# Nanobody variants against a Geobacteraceae molybdenum cofactor carrier

The target is a molybdenum cofactor carrier from Geobacteraceae.

Target sequence, possibly a single domain: MMLKKVISGGQTGVDRAGLDAAMDAGIPVGGCCPKGRKSEDGTIPDIYPLQELSTTQYHIRTEKNVVESDGTLILNKGPLTQGTKATYEYTQQHHKAYLIVQLDAEQMIDPAQVVRWIEGQQIRVLNVAGPRESKFPEGIYREASLYLGKVFSMLKEDH

Starting nanobody, numbered sequentially along the chain: QVQLQESGGGLVQPGGSLRLSCAASGSISSGTIIGWYRQAPGKQREQVATISGDPSIEYADSVKGRFTISRDNAKNTVYLQMNSLKPEDTAVYYCNALDLRRRAPGRGSWGQGTQVTVSS

Co-folded model of the target and the binder:
Amino acid sequence: MMLKKVISGGQTGVDRAGLDAAMDAGIPVGGCCPKGRKSEDGTIPDIYPLQELSTTQYHIRTEKNVVESDGTLILNKGPLTQGTKATYEYTQQHHKAYLIVQLDAEQMIDPAQVVRWIEGQQIRVLNVAGPRESKFPEGIYREASLYLGKVFSMLKEDH
Amino acid sequence: QVQLQESGGGLVQPGGSLRLSCAASGSISSGTIIGWYRQAPGKQREQVATISGDPSIEYADSVKGRFTISRDNAKNTVYLQMNSLKPEDTAVYYCNALDLRRRAPGRGSWGQGTQVTVSS
Repeated sequence: MMLKKVISGGQTGVDRAGLDAAMDAGIPVGGCCPKGRKSEDGTIPDIYPLQELSTTQYHIRTEKNVVESDGTLILNKGPLTQGTKATYEYTQQHHKAYLIVQLDAEQMIDPAQVVRWIEGQQIRVLNVAGPRESKFPEGIYREASLYLGKVFSMLKEDH
Repeated sequence: QVQLQESGGGLVQPGGSLRLSCAASGSISSGTIIGWYRQAPGKQREQVATISGDPSIEYADSVKGRFTISRDNAKNTVYLQMNSLKPEDTAVYYCNALDLRRRAPGRGSWGQGTQVTVSS
């Protein structure tokens, strides 16, 4: 398996789902978080091996995770807004590989297509991004966890 | 499980004000995110404002500068002060409480909703 590490900012929702799904699949995790290990549900639990930055600003952490990855996978619902839009904009500014999976699309990109993208881009460090849980309280964490579980399971099965 | 009851909705003219209340019964932890969401007829429910345990407050762009979310922990109540109301603010407003500690599987608790109508 070429994928060596999954990183995120440790925020609720898609960020946390990326870390949890990777850990469940036995994939090393990491990434950067703001000073104080900030997230909307309080302090990010110590079980997530994130590098704490010297700034409290989410957007600086977001940019660093984009730049320090080989590619960014965005799981999104509705329009790109807030931190998820910022992630997309940073991938454009820094010319980094990205893929947007629109979870509410009629023809959603399936997990096998994500696996082919990871392999085709030779991604060793994958950044996972998307909305925080409060944006979609019906359960974007659960949706993202199920989706990423399939992606990571397929990556492991090829080996 | 937390039960939520919204109140304070009503009919108001453009430019008017309303204060919504979300009273919680049961225990609310410091890690709980409490938010206001709204749904206009024929539209998807959208986030309006949230207040988190890492005392951060988020607003939808369409309400920034006009709406203020606040919390009274002694009363177990979250408020939404809505000023400079516009016809596009017309919706059913819902309160939601999310406890997301440790990959919590649960969806948030929702109230029954309170109607806000802004019409001349």

All structures and binding effects described here are computed, and none has been measured.

## 1. p.Ser52Tyr/p.Arg107Phe

Predicted affinity decreases sharply with p.Ser52Tyr/p.Arg107Phe. In the starting binder, Ser52 (CDR2) grazes target Glu40, and Arg107 (CDR3) grazes target Pro137 and Glu138. The variant cannot be placed reliably, so neither aromatic side chain can be singled out. The start remains the running best.

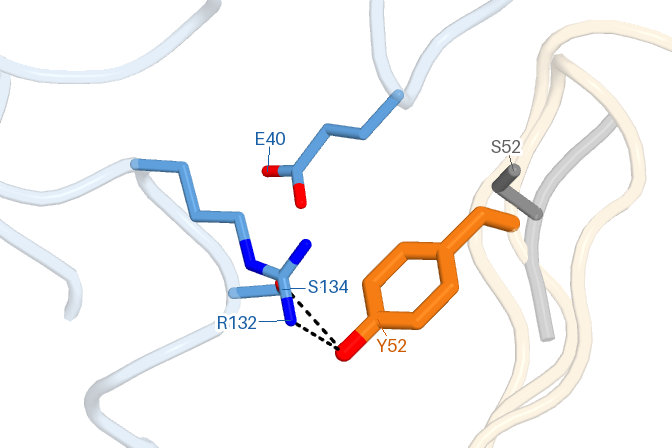
Close-up of p.Ser52Tyr with target Glu40, Arg132 and Ser134, showing the old side chain in gray, the new in orange and target residues in blue. In every panel, a dashed line is a polar contact in that particular model; the text counts only contacts that most of the models share.

## 2. p.Ile33Gly/p.Ser52Arg

With p.Ile33Gly/p.Ser52Arg, computed binding goes far down, and the pair is dropped. Glycine removes the CDR1 side chain that rests against target Glu40, while arginine adds bulk nearby. Either might hurt, but no dependable pose emerges to show how.

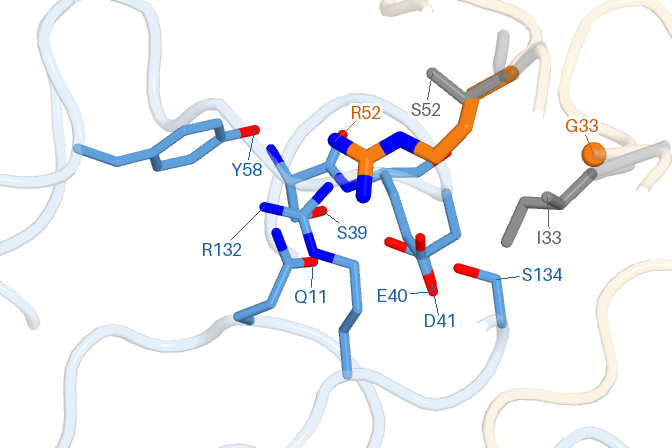
The p.Ile33Gly/p.Ser52Arg variant laid onto the earlier pose, with target residues including Glu40, Asp41 and Arg132.

## 3. p.Ser52Thr/p.Arg107Lys

The p.Ser52Thr/p.Arg107Lys variant leaves predicted affinity about the same. Binder Thr52 brushes target Glu40 as serine does, and binder Lys107 lies against target Glu138. This conservative pair appears tolerated but is not kept.

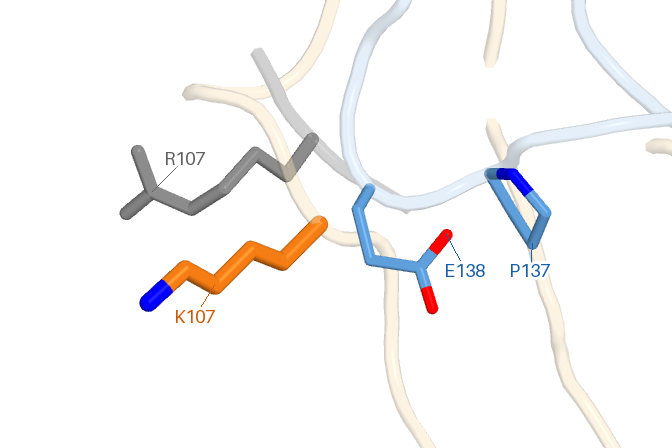
The p.Arg107Lys substitution with target Pro137 and Glu138.

## 4. p.Gly31Tyr/p.Ser52Arg/p.Arg103Leu

Computed binding goes down for p.Gly31Tyr/p.Ser52Arg/p.Arg103Leu, which is discarded. Leucine cannot form the salt bridges from binder Arg103 (CDR3) to target Asp20 and Asp24, and the other substitutions enlarge small residues beside target Glu40 and Asp41. With the new pose uncertain, the cause is unresolved.

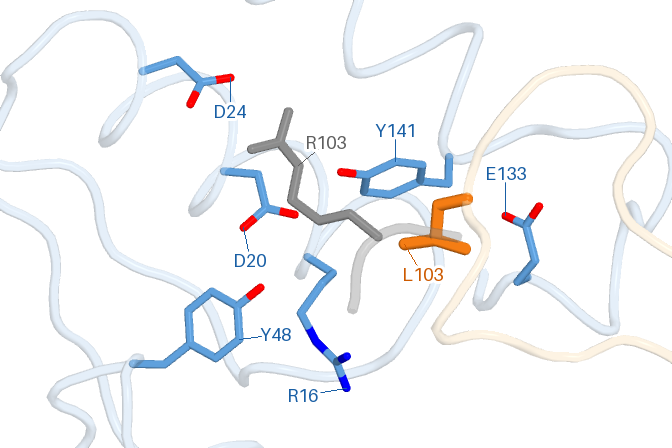
The p.Arg103Leu substitution laid onto the earlier pose, with target residues including Asp20, Asp24 and Tyr141.

## 5. p.Ile33Arg/p.Ser52Lys

The pair p.Ile33Arg/p.Ser52Lys greatly decreases predicted affinity, so the start stays the running best. Both original residues touch target Glu40, where positive charge might seem suitable, yet no reliable pose results. The long side chains may lack room.

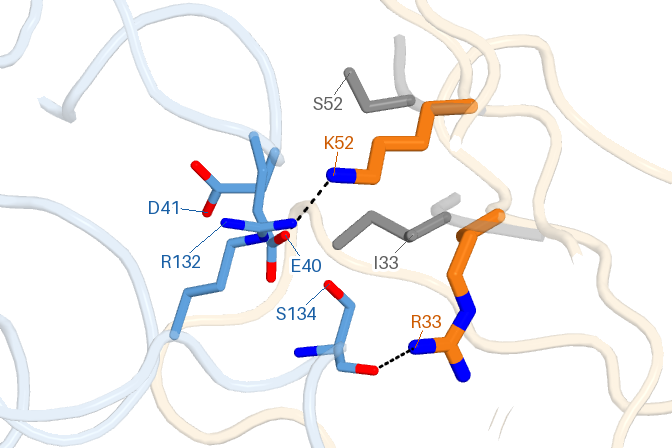
The p.Ile33Arg/p.Ser52Lys pair with target Glu40, Asp41, Arg132 and Ser134.

## 6. p.Ser56Glu

Predicted affinity increases with p.Ser56Glu, which becomes the running best. Binder Ser56 (CDR2) has no stable partner, whereas glutamate packs against and hydrogen-bonds to target Tyr58 and forms a salt bridge with target Arg132. Its added reach and negative charge probably account for the gain.

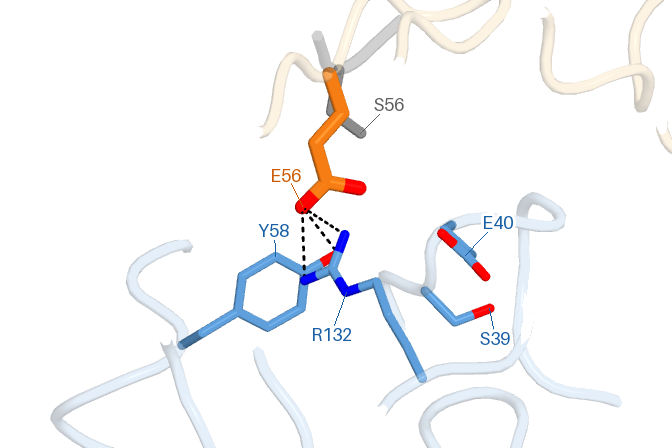
The p.Ser56Glu substitution with target Ser39, Glu40, Tyr58 and Arg132.

## 7. p.Ala104Leu

Computed binding is essentially unchanged by p.Ala104Leu, which is not kept. Neither side chain at this CDR3 position steadily engages the target, so the extra hydrophobic surface seems to go unused.

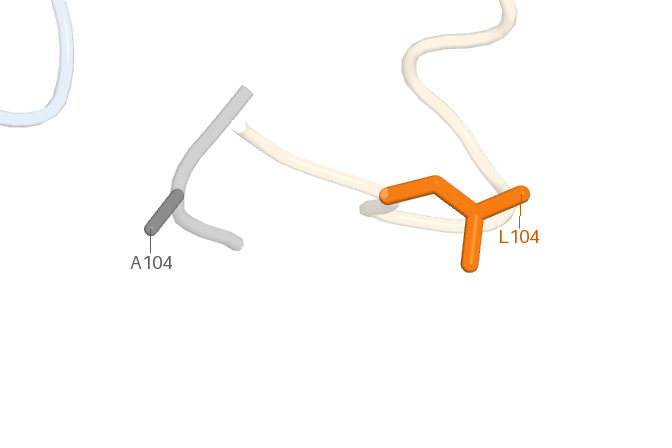
The p.Ala104Leu site, with the old binder laid onto the new pose and no target residue near enough to draw.

## 8. p.Arg107Met

With p.Arg107Met, predicted affinity holds level and the running best stands. Both side chains only skim target Pro137, suggesting that charge here contributes little in this design.

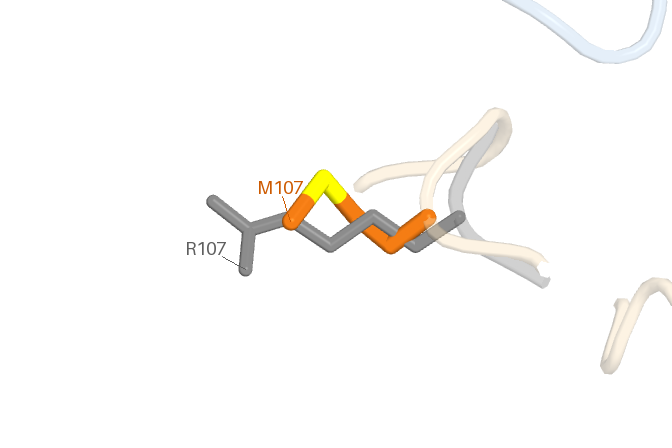
The p.Arg107Met site, with no target residue near enough to draw.

## 9. p.Gly31Ser/p.Ile33Val

Computed binding goes up with p.Gly31Ser/p.Ile33Val, and both substitutions are carried forward. Binder Ser31 gains a glancing contact with target Asp41, while valine retains isoleucine's packing against target Glu40 and Ser134. These small differences do not establish which substitution helps.

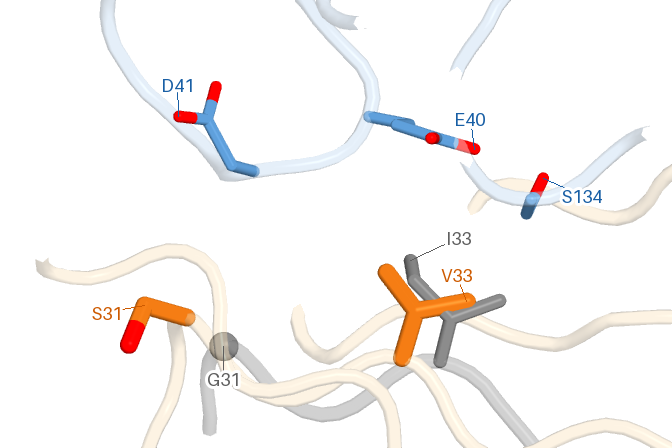
The p.Gly31Ser/p.Ile33Val pair with target Glu40, Asp41 and Ser134.

## 10. p.Arg103His

The p.Arg103His substitution makes little difference to predicted affinity and is not adopted. Arginine forms salt bridges with target Asp20 and Asp24, and its backbone hydrogen-bonds to target Tyr141. Histidine merely grazes that tyrosine. The bridges may be worth little once the cost of displacing water is paid.

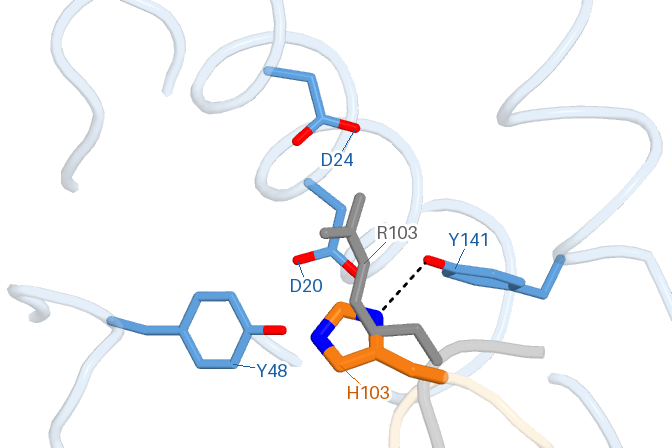
The p.Arg103His substitution with target Asp20, Asp24, Tyr48 and Tyr141.

## 11. p.Glu58Asp/p.Gly108Asn

The p.Glu58Asp/p.Gly108Asn variant increases predicted affinity and becomes the running best. Binder residue 58 trades its salt bridge with target Arg132 for a hydrogen bond to target Gln82. Unlike glycine, binder Asn108 rests against target Pro137 and hydrogen-bonds to its backbone. Elsewhere, binder Asp61 gains a bond to the Gln82 backbone, and binder Arg103 loses its bridge to target Asp20. The new hydrogen bonds may outweigh the losses, but neither substitution is isolated.

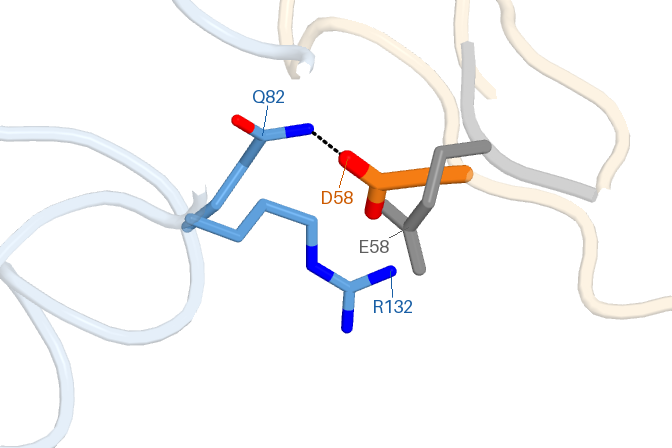
The p.Glu58Asp substitution with target Gln82 and Arg132.

## 12. p.Leu100Lys

With p.Leu100Lys, computed binding goes down, so leucine stays. Its packing against target Glu40, Asp41 and Glu133 gives way to a hydrogen bond to the Asp41 backbone. The pose shifts: binder Arg103 gains contacts, but bonds to target Gln82 and the packing of binder Leu98 against target Ser134 disappear. This acidic patch apparently favors a nonpolar fit over an opposite charge.

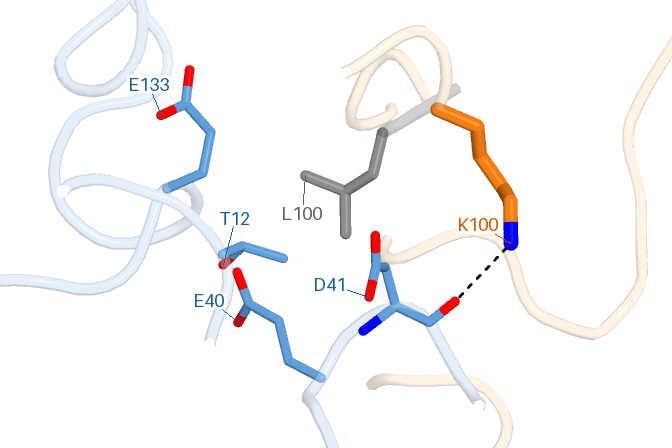
The p.Leu100Lys substitution with target Thr12, Glu40, Asp41 and Glu133.

## 13. p.Ile28Leu/p.Ile57Pro/p.Arg102Ile

Predicted affinity increases for p.Ile28Leu/p.Ile57Pro/p.Arg102Ile, and all three enter the running best. None of these positions steadily contacts the target before or after. However, binder Asp54 replaces Glu56 as the partner of target Tyr58, the Glu56 bridge to target Arg132 is lost, and binder Ser52 settles against target Glu40. Proline may reshape CDR2, though its role is not tested alone.

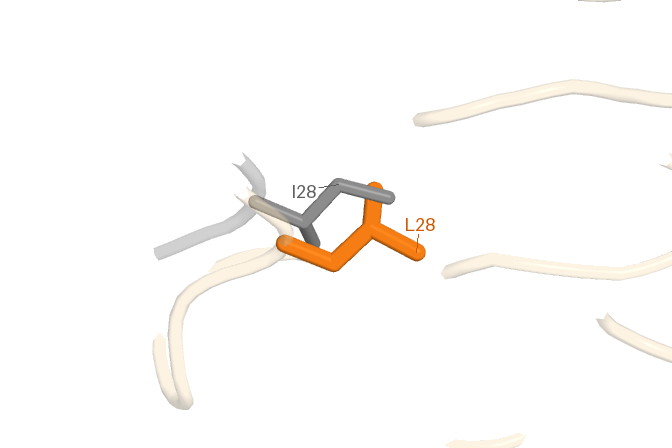
The p.Ile28Leu site, with no target residue near enough to draw.

## 14. p.Tyr59Arg/p.Leu98Ile/p.Arg107Leu

The p.Tyr59Arg/p.Leu98Ile/p.Arg107Leu variant decreases predicted affinity and is dropped. Binder residue 59 keeps its backbone bond to target Gln82, but residue 98 loses target Ser134, and residue 107 loses the salt bridge it has by now formed with target Glu133. Binder Val33 also leaves Ser134, and binder Asn108 loses its bond to target Pro137. New contacts with target Thr12 and Asp41 apparently fail to compensate.

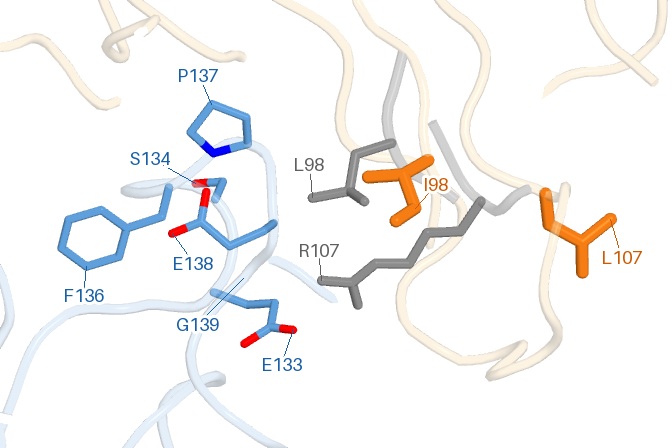
The p.Leu98Ile/p.Arg107Leu substitutions with target residues including Glu133, Ser134 and Pro137.

## 15. p.Val33Leu/p.Leu98Ser/p.Arg103Tyr

Computed binding goes down with p.Val33Leu/p.Leu98Ser/p.Arg103Tyr, leaving the running best in place. Binder residues 33 and 103 still meet target Glu40 and Tyr141, respectively, but neither 33 nor 98 now packs against target Ser134. That loss is a plausible cause.

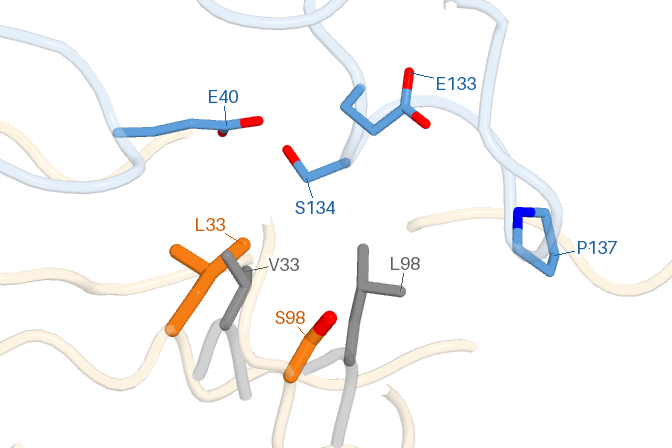
The p.Val33Leu/p.Leu98Ser substitutions with target Glu40, Glu133, Ser134 and Pro137.

## 16. p.Tyr59Thr/p.Asn96Phe/p.Asn108Lys

For p.Tyr59Thr/p.Asn96Phe/p.Asn108Lys, predicted affinity decreases steeply, and the variant is discarded. Binder residues 59 and 108 keep their hydrogen bonds, Phe96 and Lys108 add contact with target Pro137, and binder Arg107 loses packing against target Glu133. Crowding is possible, but the contacts do not explain so large a drop.

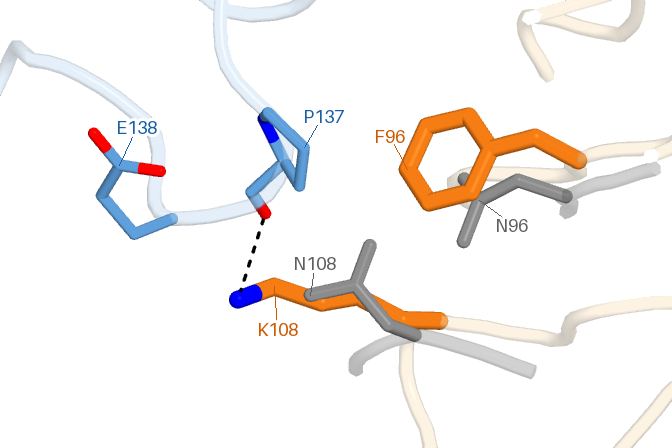
The p.Asn96Phe/p.Asn108Lys substitutions with target Pro137 and Glu138.

## 17. p.Asn108Ser

With p.Asn108Ser, computed binding goes up, and the substitution is kept. Serine preserves the hydrogen bond to the target Pro137 backbone. Binder Leu98 gains packing against target Glu133 and Pro137, and binder Leu100 against target Thr12. Meanwhile, binder Val33, Gln47 and Asp58 lose contacts with target Ser134, Gln82 and Arg132, respectively. A smaller side chain making the same bond may let CDR3 seat more closely.

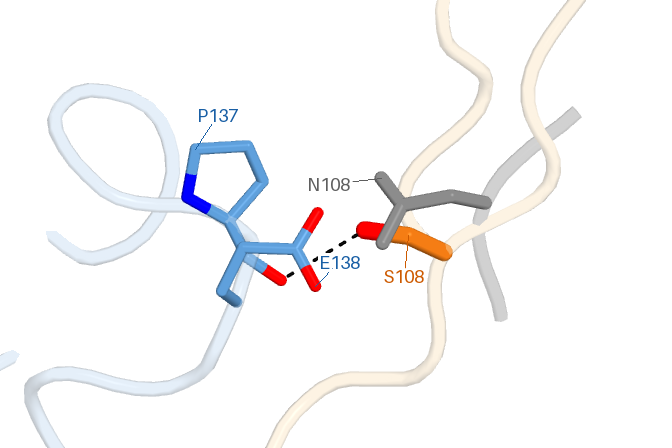
The p.Asn108Ser substitution with target Pro137 and Glu138.

## Final design and target preferences

Variant 17 is the overall best, combining the substitutions of variants 6, 9, 11, 13 and 17. Its predicted affinity is far above that of the start, and its interface is modelled with confidence.

Final sequence: QVQLQESGGGLVQPGGSLRLSCAASGSLSSSTVIGWYRQAPGKQREQVATISGDPEPDYADSVKGRFTISRDNAKNTVYLQMNSLKPEDTAVYYCNALDLRIRAPGRSSWGQGTQVTVSS

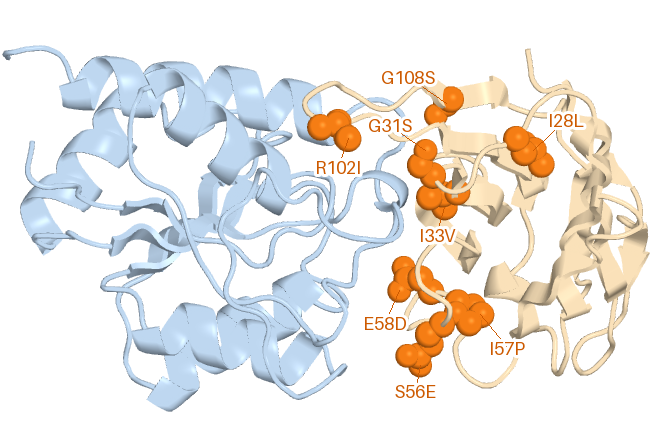
The whole final complex, with the target in pale blue, the binder in pale orange and side chains that differ from the start as orange spheres.

The predictions favor a binder that covers the target's Glu40 loop and its Glu133 to Glu138 stretch with aliphatic and aromatic side chains, here Val33, Leu98, Leu100 and framework Tyr37 and Trp110. Short polar side chains supply hydrogen bonds: binder Ser52 to the backbone of target Glu40, Ser108 to that of target Pro137, and Asp58 to target Gln82. Binder Asp54 pairs with target Lys38 and Tyr58. Binder Arg103 bridges to target Asp20 and Asp24, although histidine does about as well where tested.

The predictions disfavor answering the target's acidic residues with lysine at binder position 100. They also argue against large side chains at 52, glycine or arginine at 33, replacing Leu98, and added bulk at 96 and 108, although these cautions all rest on combined substitutions.